Target, the BRICHOS domain of human leukocyte cell-derived chemotaxin 1: GSGAEEAIAVNDFQNGITGIRFAGGEKCYIKAQVKARIPEVGAVTKQSISSKLEGKIMPVKYEENSLIWVAVDQPVKDNSFLSSKVLELCGDLPIFWL

Starting antibody Fv, with heavy (HC) and light (LC) chains each numbered sequentially: VH: QVQLQESGPGLVKPSETLSLTCTVSGFDIDDYIWHWVRQAPGKGLEWLGVIFGDGTYLYNTPFTSRLTISVDTSKNQFSLKLSSVTAADTAVYYCARDYLFYIDHWGQGTLVTVSS VL: EIVLTQSPDFQSVTPKEKVTITCRASQSVRNYLHWYQQKPDQSPKLLIKHASKKISGIPSRFSGSGSGTDFTLTINSLEAEDAATYYCQQHFNFKGTFGQGTKLEIK

The two are predicted to dock like this:
Amino acid sequence: GSGAEEAIAVNDFQNGITGIRFAGGEKCYIKAQVKARIPEVGAVTKQSISSKLEGKIMPVKYEENSLIWVAVDQPVKDNSFLSSKVLELCGDLPIFWL
Amino acid sequence: QVQLQESGPGLVKPSETLSLTCTVSGFDIDDYIWHWVRQAPGKGLEWLGVIFGDGTYLYNTPFTSRLTISVDTSKNQFSLKLSSVTAADTAVYYCARDYLFYIDHWGQGTLVTVSS
Amino acid sequence: EIVLTQSPDFQSVTPKEKVTITCRASQSVRNYLHWYQQKPDQSPKLLIKHASKKISGIPSRFSGSGSGTDFTLTINSLEAEDAATYYCQQHFNFKGTFGQGTKLEIK
Repeated sequence: GSGAEEAIAVNDFQNGITGIRFAGGEKCYIKAQVKARIPEVGAVTKQSISSKLEGKIMPVKYEENSLIWVAVDQPVKDNSFLSSKVLELCGDLPIFWL
Repeated sequence: QVQLQESGPGLVKPSETLSLTCTVSGFDIDDYIWHWVRQAPGKGLEWLGVIFGDGTYLYNTPFTSRLTISVDTSKNQFSLKLSSVTAADTAVYYCARDYLFYIDHWGQGTLVTVSS
Repeated sequence: EIVLTQSPDFQSVTPKEKVTITCRASQSVRNYLHWYQQKPDQSPKLLIKHASKKISGIPSRFSGSGSGTDFTLTINSLEAEDAATYYCQQHFNFKGTFGQGTKLEIK
């Protein structure tokens, strides 16, 4: 497709936010993290998974056109709630909630 | 604190494979993006490619058929292989750390000469 | 493919003068444009990230400006130790393209 396929995601588990940026893309996307139900495995396992993924720079595959259809059409006006790593990911790009 | 050290043979014969390793100390290789950059004598910097901690890579287009970058997270190392070398591949090779879209640390560089 | 073209390729300069180096991108890189200094026989060193953000420890005489396609590195009141080659680099498309370099020498 015409959308960028190469993207990078960064998780901020402290604030419950994932940032997503496409190579050469004109938008940065953020989403609230879904609370994964891992209660039967226990808090230790959930903590271990979060430790491995916290702040990690993760190449991912998304089709940007599919995100455009679900994204809020107005950019975030105040980005002060975002971690420094998510802000570095997004640069000067407008930031959209998914 | 943060150190990147290139290692490997300084002399490679034409048509053979150039092979280098970058050893990373002071931080986890999984948390950053890693570059190989080279510089022919008297010339400018030439970006070769990047690798992520999970092995995902992007190469500079002229090198896609000859270049392999790999990562060994257990040794905190990443490596470069460039096949079918010629004299034009003689250069100082740098490994480098990229945080989020800028290189903030460079290795000291290692000269590789391609010569019979 | 994004191409960065620097100007000038070479400049011979007198200490205390203001020096301006430009970098032009073939397409917009937003603010994903960075400047590096490389002294003879040394590795490059990051000076400015994201077009205008100076790295800690970099002298106040260095500044960067621009966005999109046109970028400038300025050295106000050049010092002798600033003789070096300067490179711009973009990372907007996750590839780390460099400009061809600008060499500054002291008269």

All structures and binding outcomes below were predicted computationally, and none was measured.

## Round 1

HC D28S with LC N31K and N93D ranked lower than the starting design, which remained the reference. LC Asn31 had packed against target Asp92, whereas lysine only grazed it despite the opposite charge. Neighbouring LC Arg30 also lost its packing and backbone hydrogen bond there, so a looser fit around target Asp92 may explain the decline. HC position 28 made no steady contact in either form, and LC position 93 stayed peripheral.

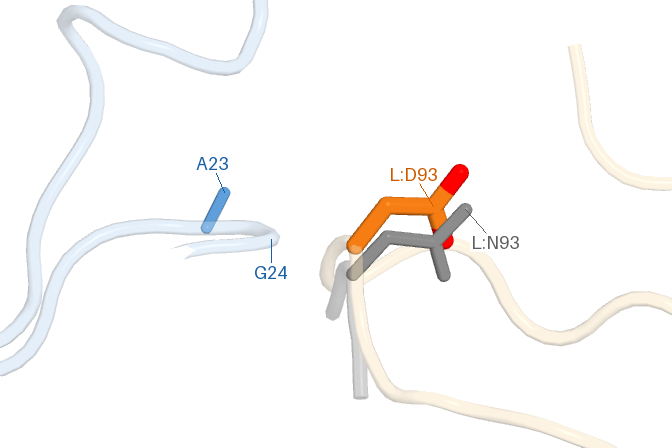
LC N93D beside target Ala23 and Gly24, with the old side chain in gray, the new one in orange and target residues in blue. Only one of the repeated predictions is pictured each time, with dashes for its possible hydrogen bonds; only those that persist from model to model count as bonds in the text.

## Round 2

Combining HC F52L and Y99Q with LC F92W decreased predicted affinity. HC Phe52 had spanned target Ile8 and Pro59, but the smaller leucine reached only Pro59. HC Gln99 lost the tyrosine's packing against target Lys85. LC Trp92 added contacts with target Gly25, Glu26 and Leu93, which apparently did not offset the heavy-chain losses.

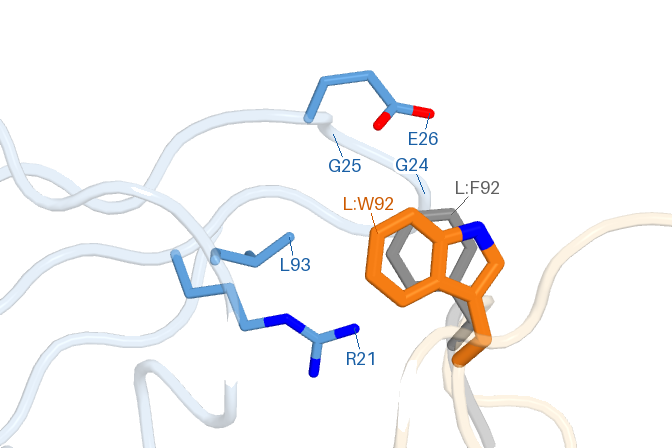
LC F92W with target Arg21, Gly24, Gly25, Glu26 and Leu93.

## Round 3

The variant carrying HC Y99V and LC N93Y came out far behind in the prediction. In the reference, HC Tyr99 rested against target Lys85, and LC Asn93 brushed target Arg21, Ala23 and Gly24. The new complex could not be modelled reliably, so its contacts offered no explanation.

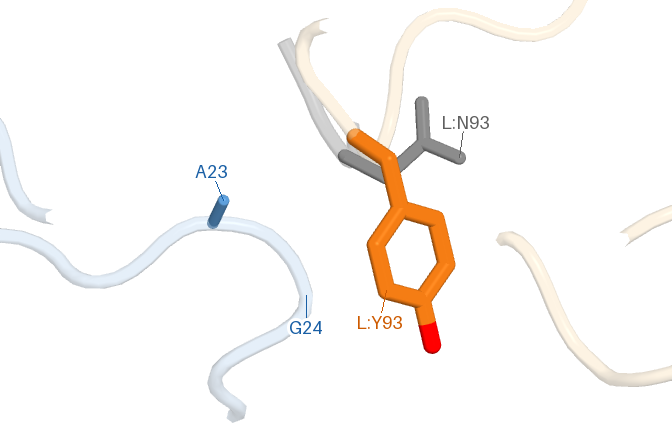
LC N93Y with target Ala23 and Gly24.

## Round 4

HC I33M and L58H left predicted affinity about level and were not kept. HC His58 replaced the leucine's packing against target Glu6 with a hydrogen bond and reached target Ser2, while HC Met33 lost the isoleucine's contact with target Ile57. Elsewhere, salt bridges formed to target Lys52 and Lys56 as some packing against Pro59 and Lys85 disappeared. The gains and losses may have cancelled.

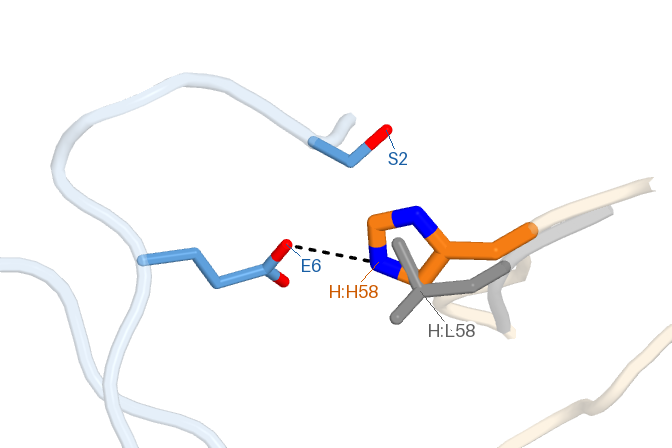
HC L58H with target Ser2 and Glu6.

## Round 5

With LC Y32F and K95R, predicted affinity increased, and this variant became the reference. LC Lys95 had made no steady contact, but arginine formed a salt bridge with target Glu6, plausibly through its longer reach and broader charged group. Removing the hydroxyl of LC Tyr32 cost hydrogen bonds to target Arg21 and the backbone of Leu89, Cys90 and Gly91, yet the remaining ring packed against Arg21, Gly91 and Leu93. Either change, or both, could have supplied the gain.

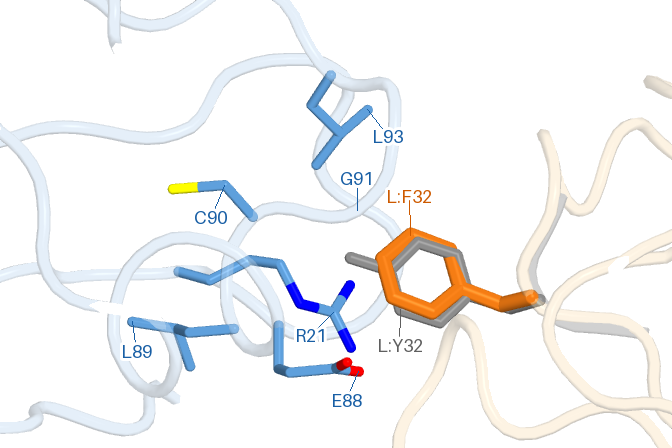
LC Y32F with target Arg21, Leu89, Cys90, Gly91 and Leu93.

## Round 6

LC R30Y and N93S ranked about even with the reference, which was retained. LC Arg30 had formed salt bridges with target Glu26 and Asp92. Tyrosine instead hydrogen-bonded to Glu26 and lay against both acids and target Leu93, suggesting that a large polar ring could stand in for the charge. LC Ser93, like asparagine, only skimmed target Ala23 and Gly24.

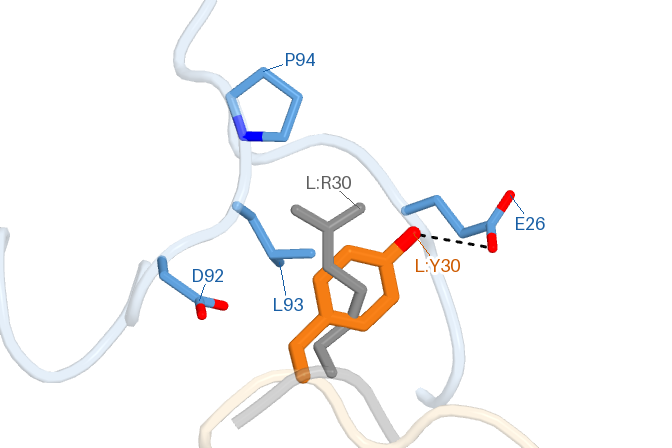
LC R30Y with target Glu26, Asp92, Leu93 and Pro94.

## Round 7

HC D54A with LC N93G and R95K made the antibody far less likely to bind, by the model. The changes replaced HC Asp54, which packed against target Pro59, and LC Arg95, which paired with target Glu6. Glycine might also have made the light-chain loop too flexible, but no dependable binding arrangement emerged to identify a cause.

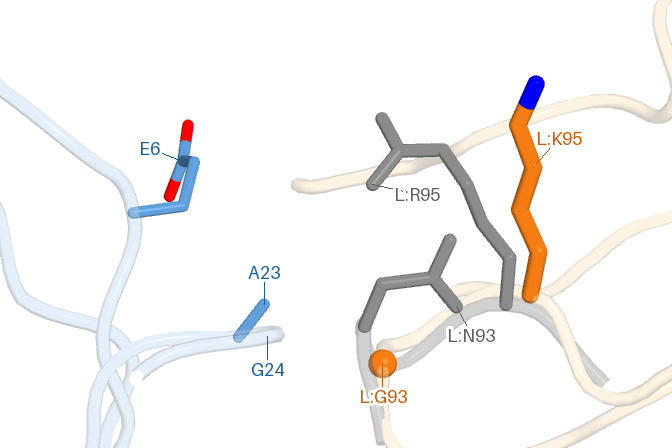
LC N93G and R95K with target Glu6, Ala23 and Gly24.

## Round 8

HC Y99E and F101T, together with LC N31T, were predicted to stabilize the complex and were carried forward. HC Phe101 had packed against target Ile8, Arg21 and Leu89, whereas threonine hydrogen-bonded to and packed against the target's helical Glu88. LC Thr31 hydrogen-bonded to the side chain of target Asp92, where asparagine had bonded to the backbone. HC Glu99 kept only light contact with target Lys85.

Both threonines thus offered a hydroxyl to a target carboxylate, which may have outweighed the lost aromatic packing.

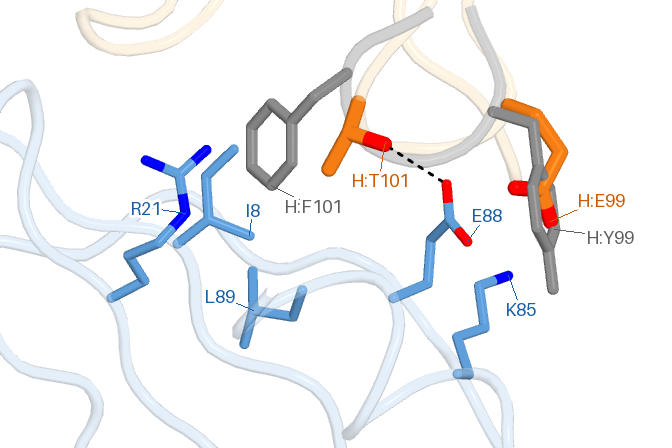
HC F101T and Y99E with target Ile8, Arg21, Lys85, Glu88 and Leu89.

## Round 9

Introducing HC T101D with LC K53R and F92Y had little effect on predicted affinity, and the reference stood. HC Asp101 traded the threonine's hydrogen bond to target Glu88 for a salt bridge with target Arg21, while HC Tyr102 took up a bond to Glu88. LC Tyr92 added hydrogen bonds to the backbone of target Gly24 and Gly25 but lost Leu93. LC Arg53 gained only a glancing contact with target Glu88. These exchanges appeared to balance.

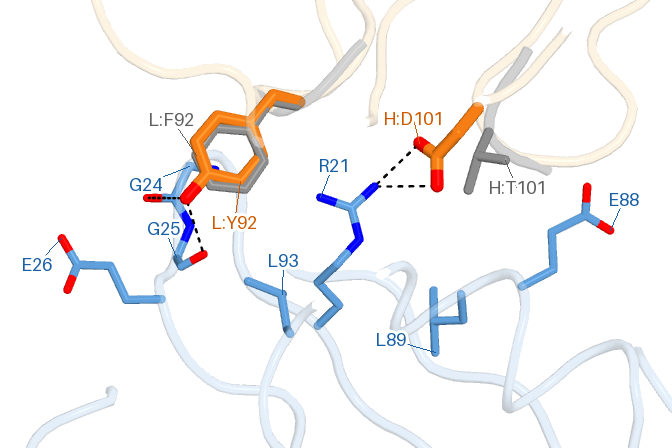
LC F92Y and HC T101D with target Arg21, Gly24, Gly25, Glu88 and Leu93.

## Round 10

HC I33L and T101F plus LC F92Y ranked lower. The restored HC Phe101 regained target Ile8, Arg21 and Leu89 but gave up the hydrogen bond to Glu88. HC Leu33 kept the contact with target Ile57, and LC Tyr92 behaved as in round 9. Comparison with that round suggested a preference for a small polar residue at HC position 101, although the accompanying changes differed.

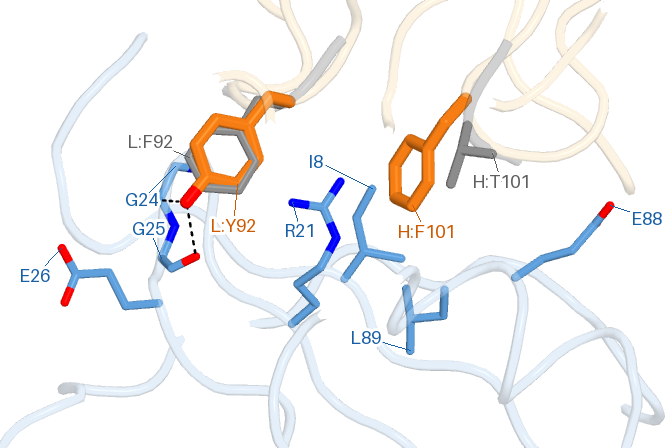
LC F92Y and HC T101F with target Ile8, Arg21, Gly24, Gly25, Glu88 and Leu89.

## Round 11

The pair HC L58R and LC H91E came out ahead in the prediction and became the reference. HC Arg58 preserved the leucine's packing against target Glu6 and added a salt bridge, joining LC Arg95 at this acidic strand residue. LC Glu91, like histidine, made only marginal contact with target Arg21. The new bridge was the more visible explanation, but longer-range attraction between that glutamate and Arg21 could also have contributed.

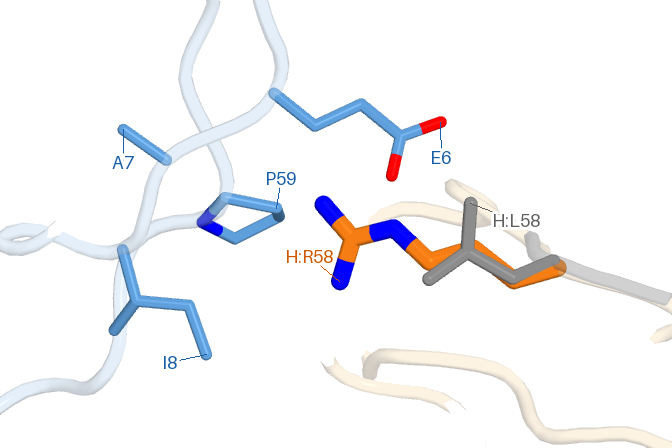
HC L58R with target Glu6, Ala7, Ile8 and Pro59.

## Round 12

With HC D28W and Y102R and LC F94E, binding was about as likely as before, by the model, and none was adopted. HC Arg102 turned the tyrosine's faint contact with target Glu88 into a salt bridge. LC Glu94, however, lost the phenylalanine's packing against target Ala7, Arg21 and Phe22 and placed a negative charge near target Glu6, whose bridge to LC Arg95 disappeared. One electrostatic effect may have offset the other. HC position 28 still had no steady partner.

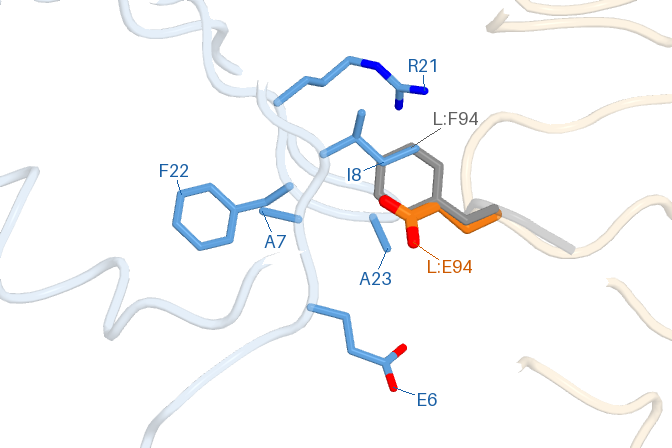
LC F94E with target Glu6, Ala7, Ile8, Arg21, Phe22 and Ala23.

## Round 13

HC I33G with LC N93T and F94Q increased predicted affinity slightly, and all three entered the reference. LC Gln94 retained the ring's contacts with target Ala7, Ile8 and Ala23, and replaced packing against Arg21 and Phe22 with a hydrogen bond to the Arg21 backbone. HC Gly33 largely gave up target Ile57, but HC Asp31 formed a backbone-to-backbone hydrogen bond with it, perhaps because the loop could approach more closely. LC Thr93 remained at the edge of the interface.

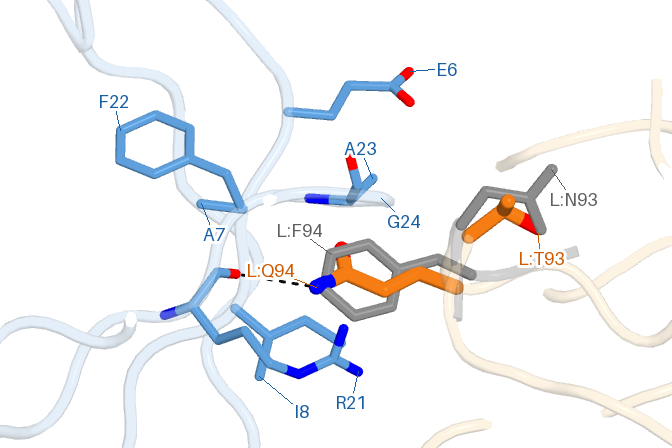
LC F94Q and N93T with target Ala7, Ile8, Arg21, Phe22, Ala23 and Gly24.

## Round 14

HC T101F combined with LC F92Y and Q94F was predicted to destabilize the complex. Both phenylalanines recovered their earlier packing around target Ile8 and Arg21, at the cost of hydrogen bonds from HC Thr101 to target Glu88 and from LC Gln94 to the target Arg21 backbone. LC Tyr92 again bonded to the backbone of target Gly24 and Gly25. Extra aromatic surface seemed a poor exchange for the polar contacts it displaced.

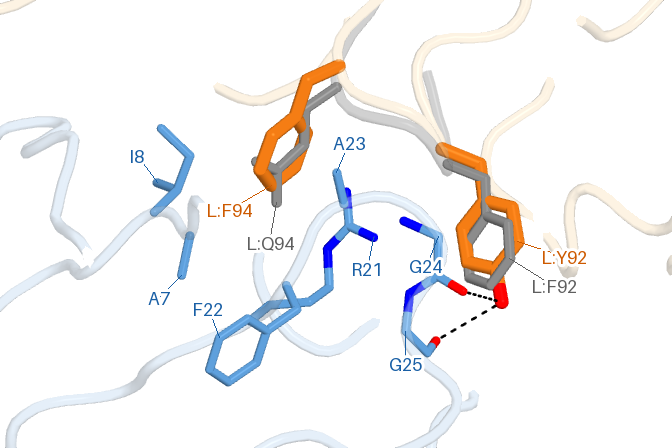
LC F92Y and Q94F with target Ile8, Arg21, Phe22, Gly24 and Gly25.

## Round 15

After HC D31W, Y32F and F52Q, predicted affinity fell. HC Trp31 spread across target Lys52, Glu54, Gly55 and Lys56 but lost the backbone hydrogen bond to Ile57. HC Gln52 held target Pro59 while releasing Ile8 and Ile57, and HC position 32 remained marginal. As in round 2, the result was consistent with this hydrophobic patch favoring a ring at HC position 52.

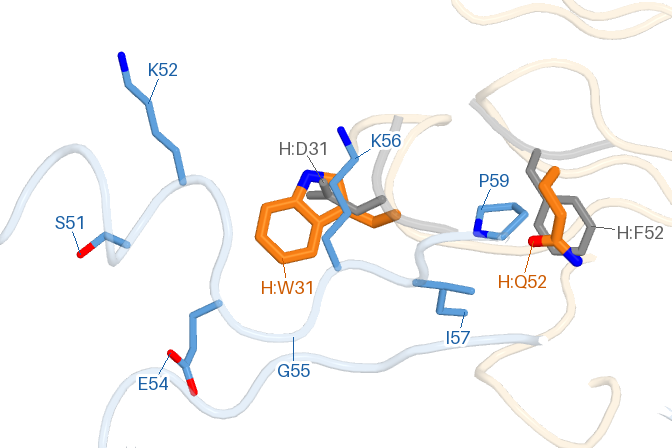
HC D31W and F52Q with target Lys52, Glu54, Gly55, Lys56, Ile57 and Pro59.

## Round 16

HC R58Y and T101D with LC Q94F ranked below the reference. HC Tyr58 still packed against target Glu6 but lacked the arginine's salt bridge and its hydrogen bond to the target Ala7 backbone. LC Phe94 again exchanged a hydrogen bond for packing, and HC Asp101 switched from target Glu88 to Arg21. Because that aspartate had been tolerated in round 9, the other two changes were the likelier causes.

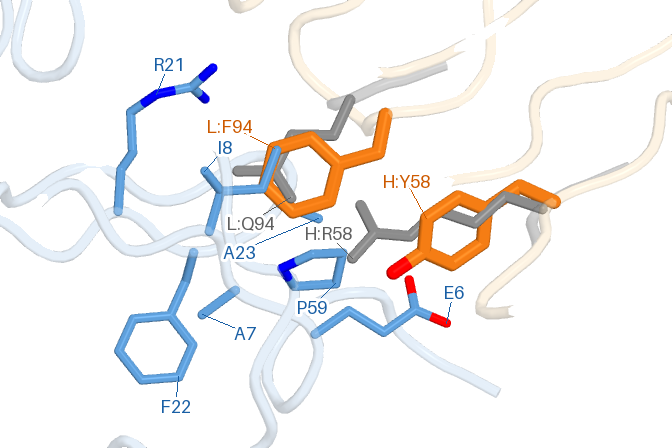
LC Q94F and HC R58Y with target Glu6, Ala7, Ile8, Arg21 and Pro59.

## Round 17

HC R58K and LC T31R came out roughly level in the prediction, leaving the reference in place. HC Lys58 kept the salt bridge with target Glu6 without the arginine's other contacts, suggesting that charge mattered most there. LC Arg31 packed against target Asp92 but lost the threonine's hydrogen bond and formed no salt bridge.

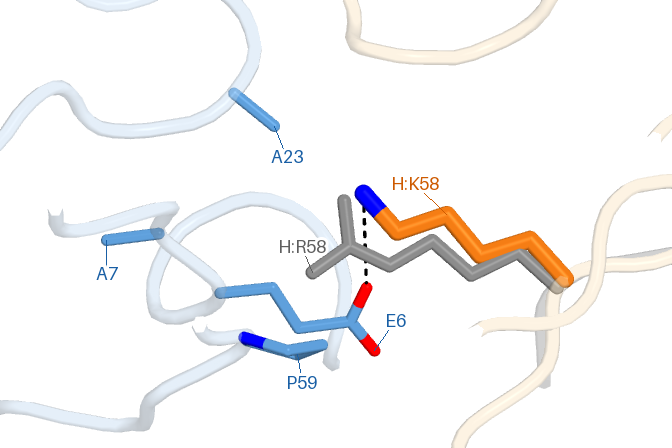
HC R58K with target Glu6, Ala7, Ala23 and Pro59.

## Round 18

A variant with HC L100I and LC F92Y and Q94F was less likely to bind, by the model. HC Leu100 had contacted target Val10, Ile57, Lys85, Glu88 and Leu89, and the differently branched isoleucine no longer reached Ile57. LC Tyr92 added its bonds to target Gly24 and Gly25, while LC Phe94 lost the bond to the target Arg21 backbone. The same light-chain pair had accompanied the decline in round 14, so the isoleucine's share was uncertain.

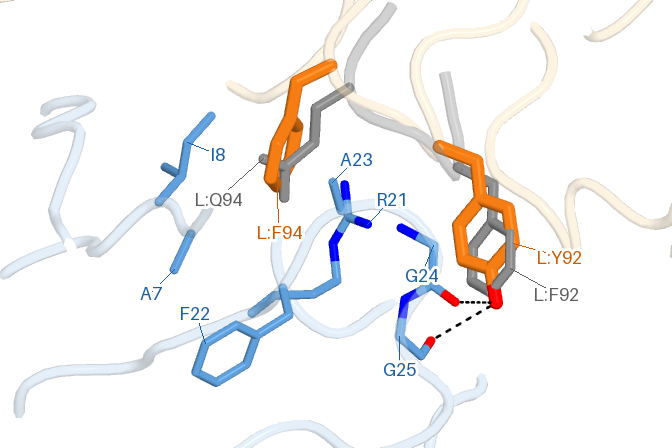
LC F92Y and Q94F with target Ala7, Ile8, Arg21, Ala23, Gly24 and Gly25.

## Round 19

HC F52V and L100N decreased predicted affinity sharply. HC Val52 kept target Pro59 but lost Ile8 and Ile57. HC Asn100 gained a hydrogen bond to the target Lys85 backbone but lost packing against Val10, Ile57 and Lys85. Together, the changes probably removed much of the interface's hydrophobic core, which new polar contacts with target Glu88 did not replace.

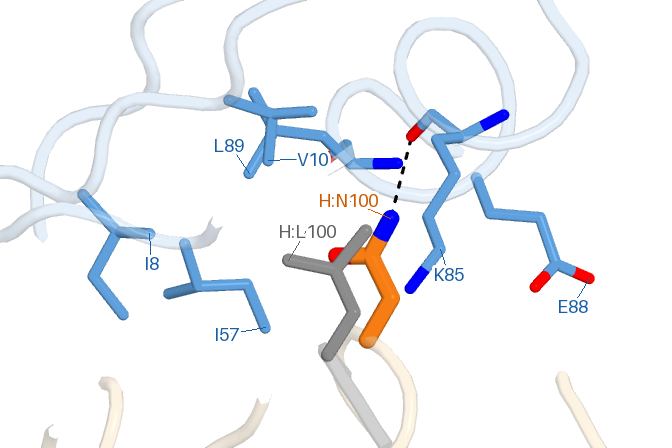
HC L100N with target Ile8, Val10, Ile57, Lys85, Glu88 and Leu89.

## Final design and target preferences

The round 13 variant was the best overall and ranked far higher than the starting design, with a confidently predicted interface. It carried HC I33G, L58R, Y99E and F101T, and LC N31T, Y32F, H91E, N93T, F94Q and K95R.

Final sequence: VH: QVQLQESGPGLVKPSETLSLTCTVSGFDIDDYGWHWVRQAPGKGLEWLGVIFGDGTYRYNTPFTSRLTISVDTSKNQFSLKLSSVTAADTAVYYCARDELTYIDHWGQGTLVTVSS VL: EIVLTQSPDFQSVTPKEKVTITCRASQSVRTFLHWYQQKPDQSPKLLIKHASKKISGIPSRFSGSGSGTDFTLTINSLEAEDAATYYCQQEFTQRGTFGQGTKLEIK

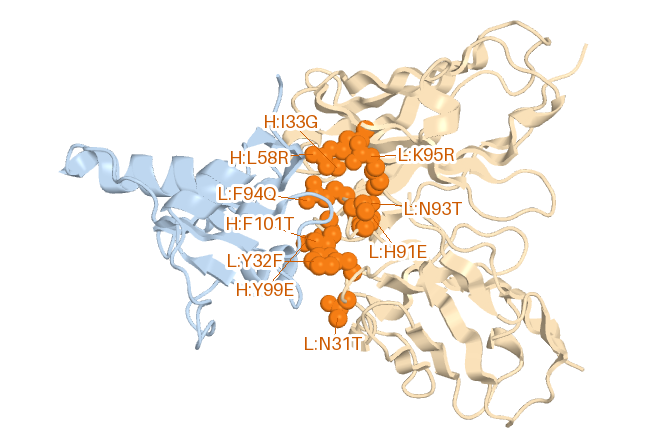
The whole final complex, with the target in pale blue, the binder in pale orange and side chains that differ from the start as orange spheres.

Because changes were always made in groups, preferences at single positions remained inferences. The predictions favored a hydrophobic core, with HC Phe52 across target Ile8, Ile57 and Pro59, and HC Leu100 linking target Val10 and Ile57 to the helix bearing Lys85, Glu88 and Leu89. LC Phe32 added packing against target Arg21, Gly91 and Leu93, while the backbone of LC Phe92 bonded to target Arg21 and Gly24.

Around that core, they favored positive charge at HC position 58 and arginine at LC position 95, both facing target Glu6, and arginine or tyrosine at LC position 30 beside target Glu26 and Asp92. Compact polar side chains suited the neighbouring sites: HC Thr101 at target Glu88, LC Thr31 at target Asp92 and LC Gln94 at the target Arg21 backbone. In the final model, HC Asp30 and Glu99 also paired with target Lys56 and Lys85, respectively.

The predictions disfavored variants with a smaller or polar residue in place of HC Phe52, a replacement for HC Leu100, or phenylalanine restored at HC position 101 or LC position 94. Polar side chains fared best where they met a target charge or backbone group and left the hydrophobic core intact.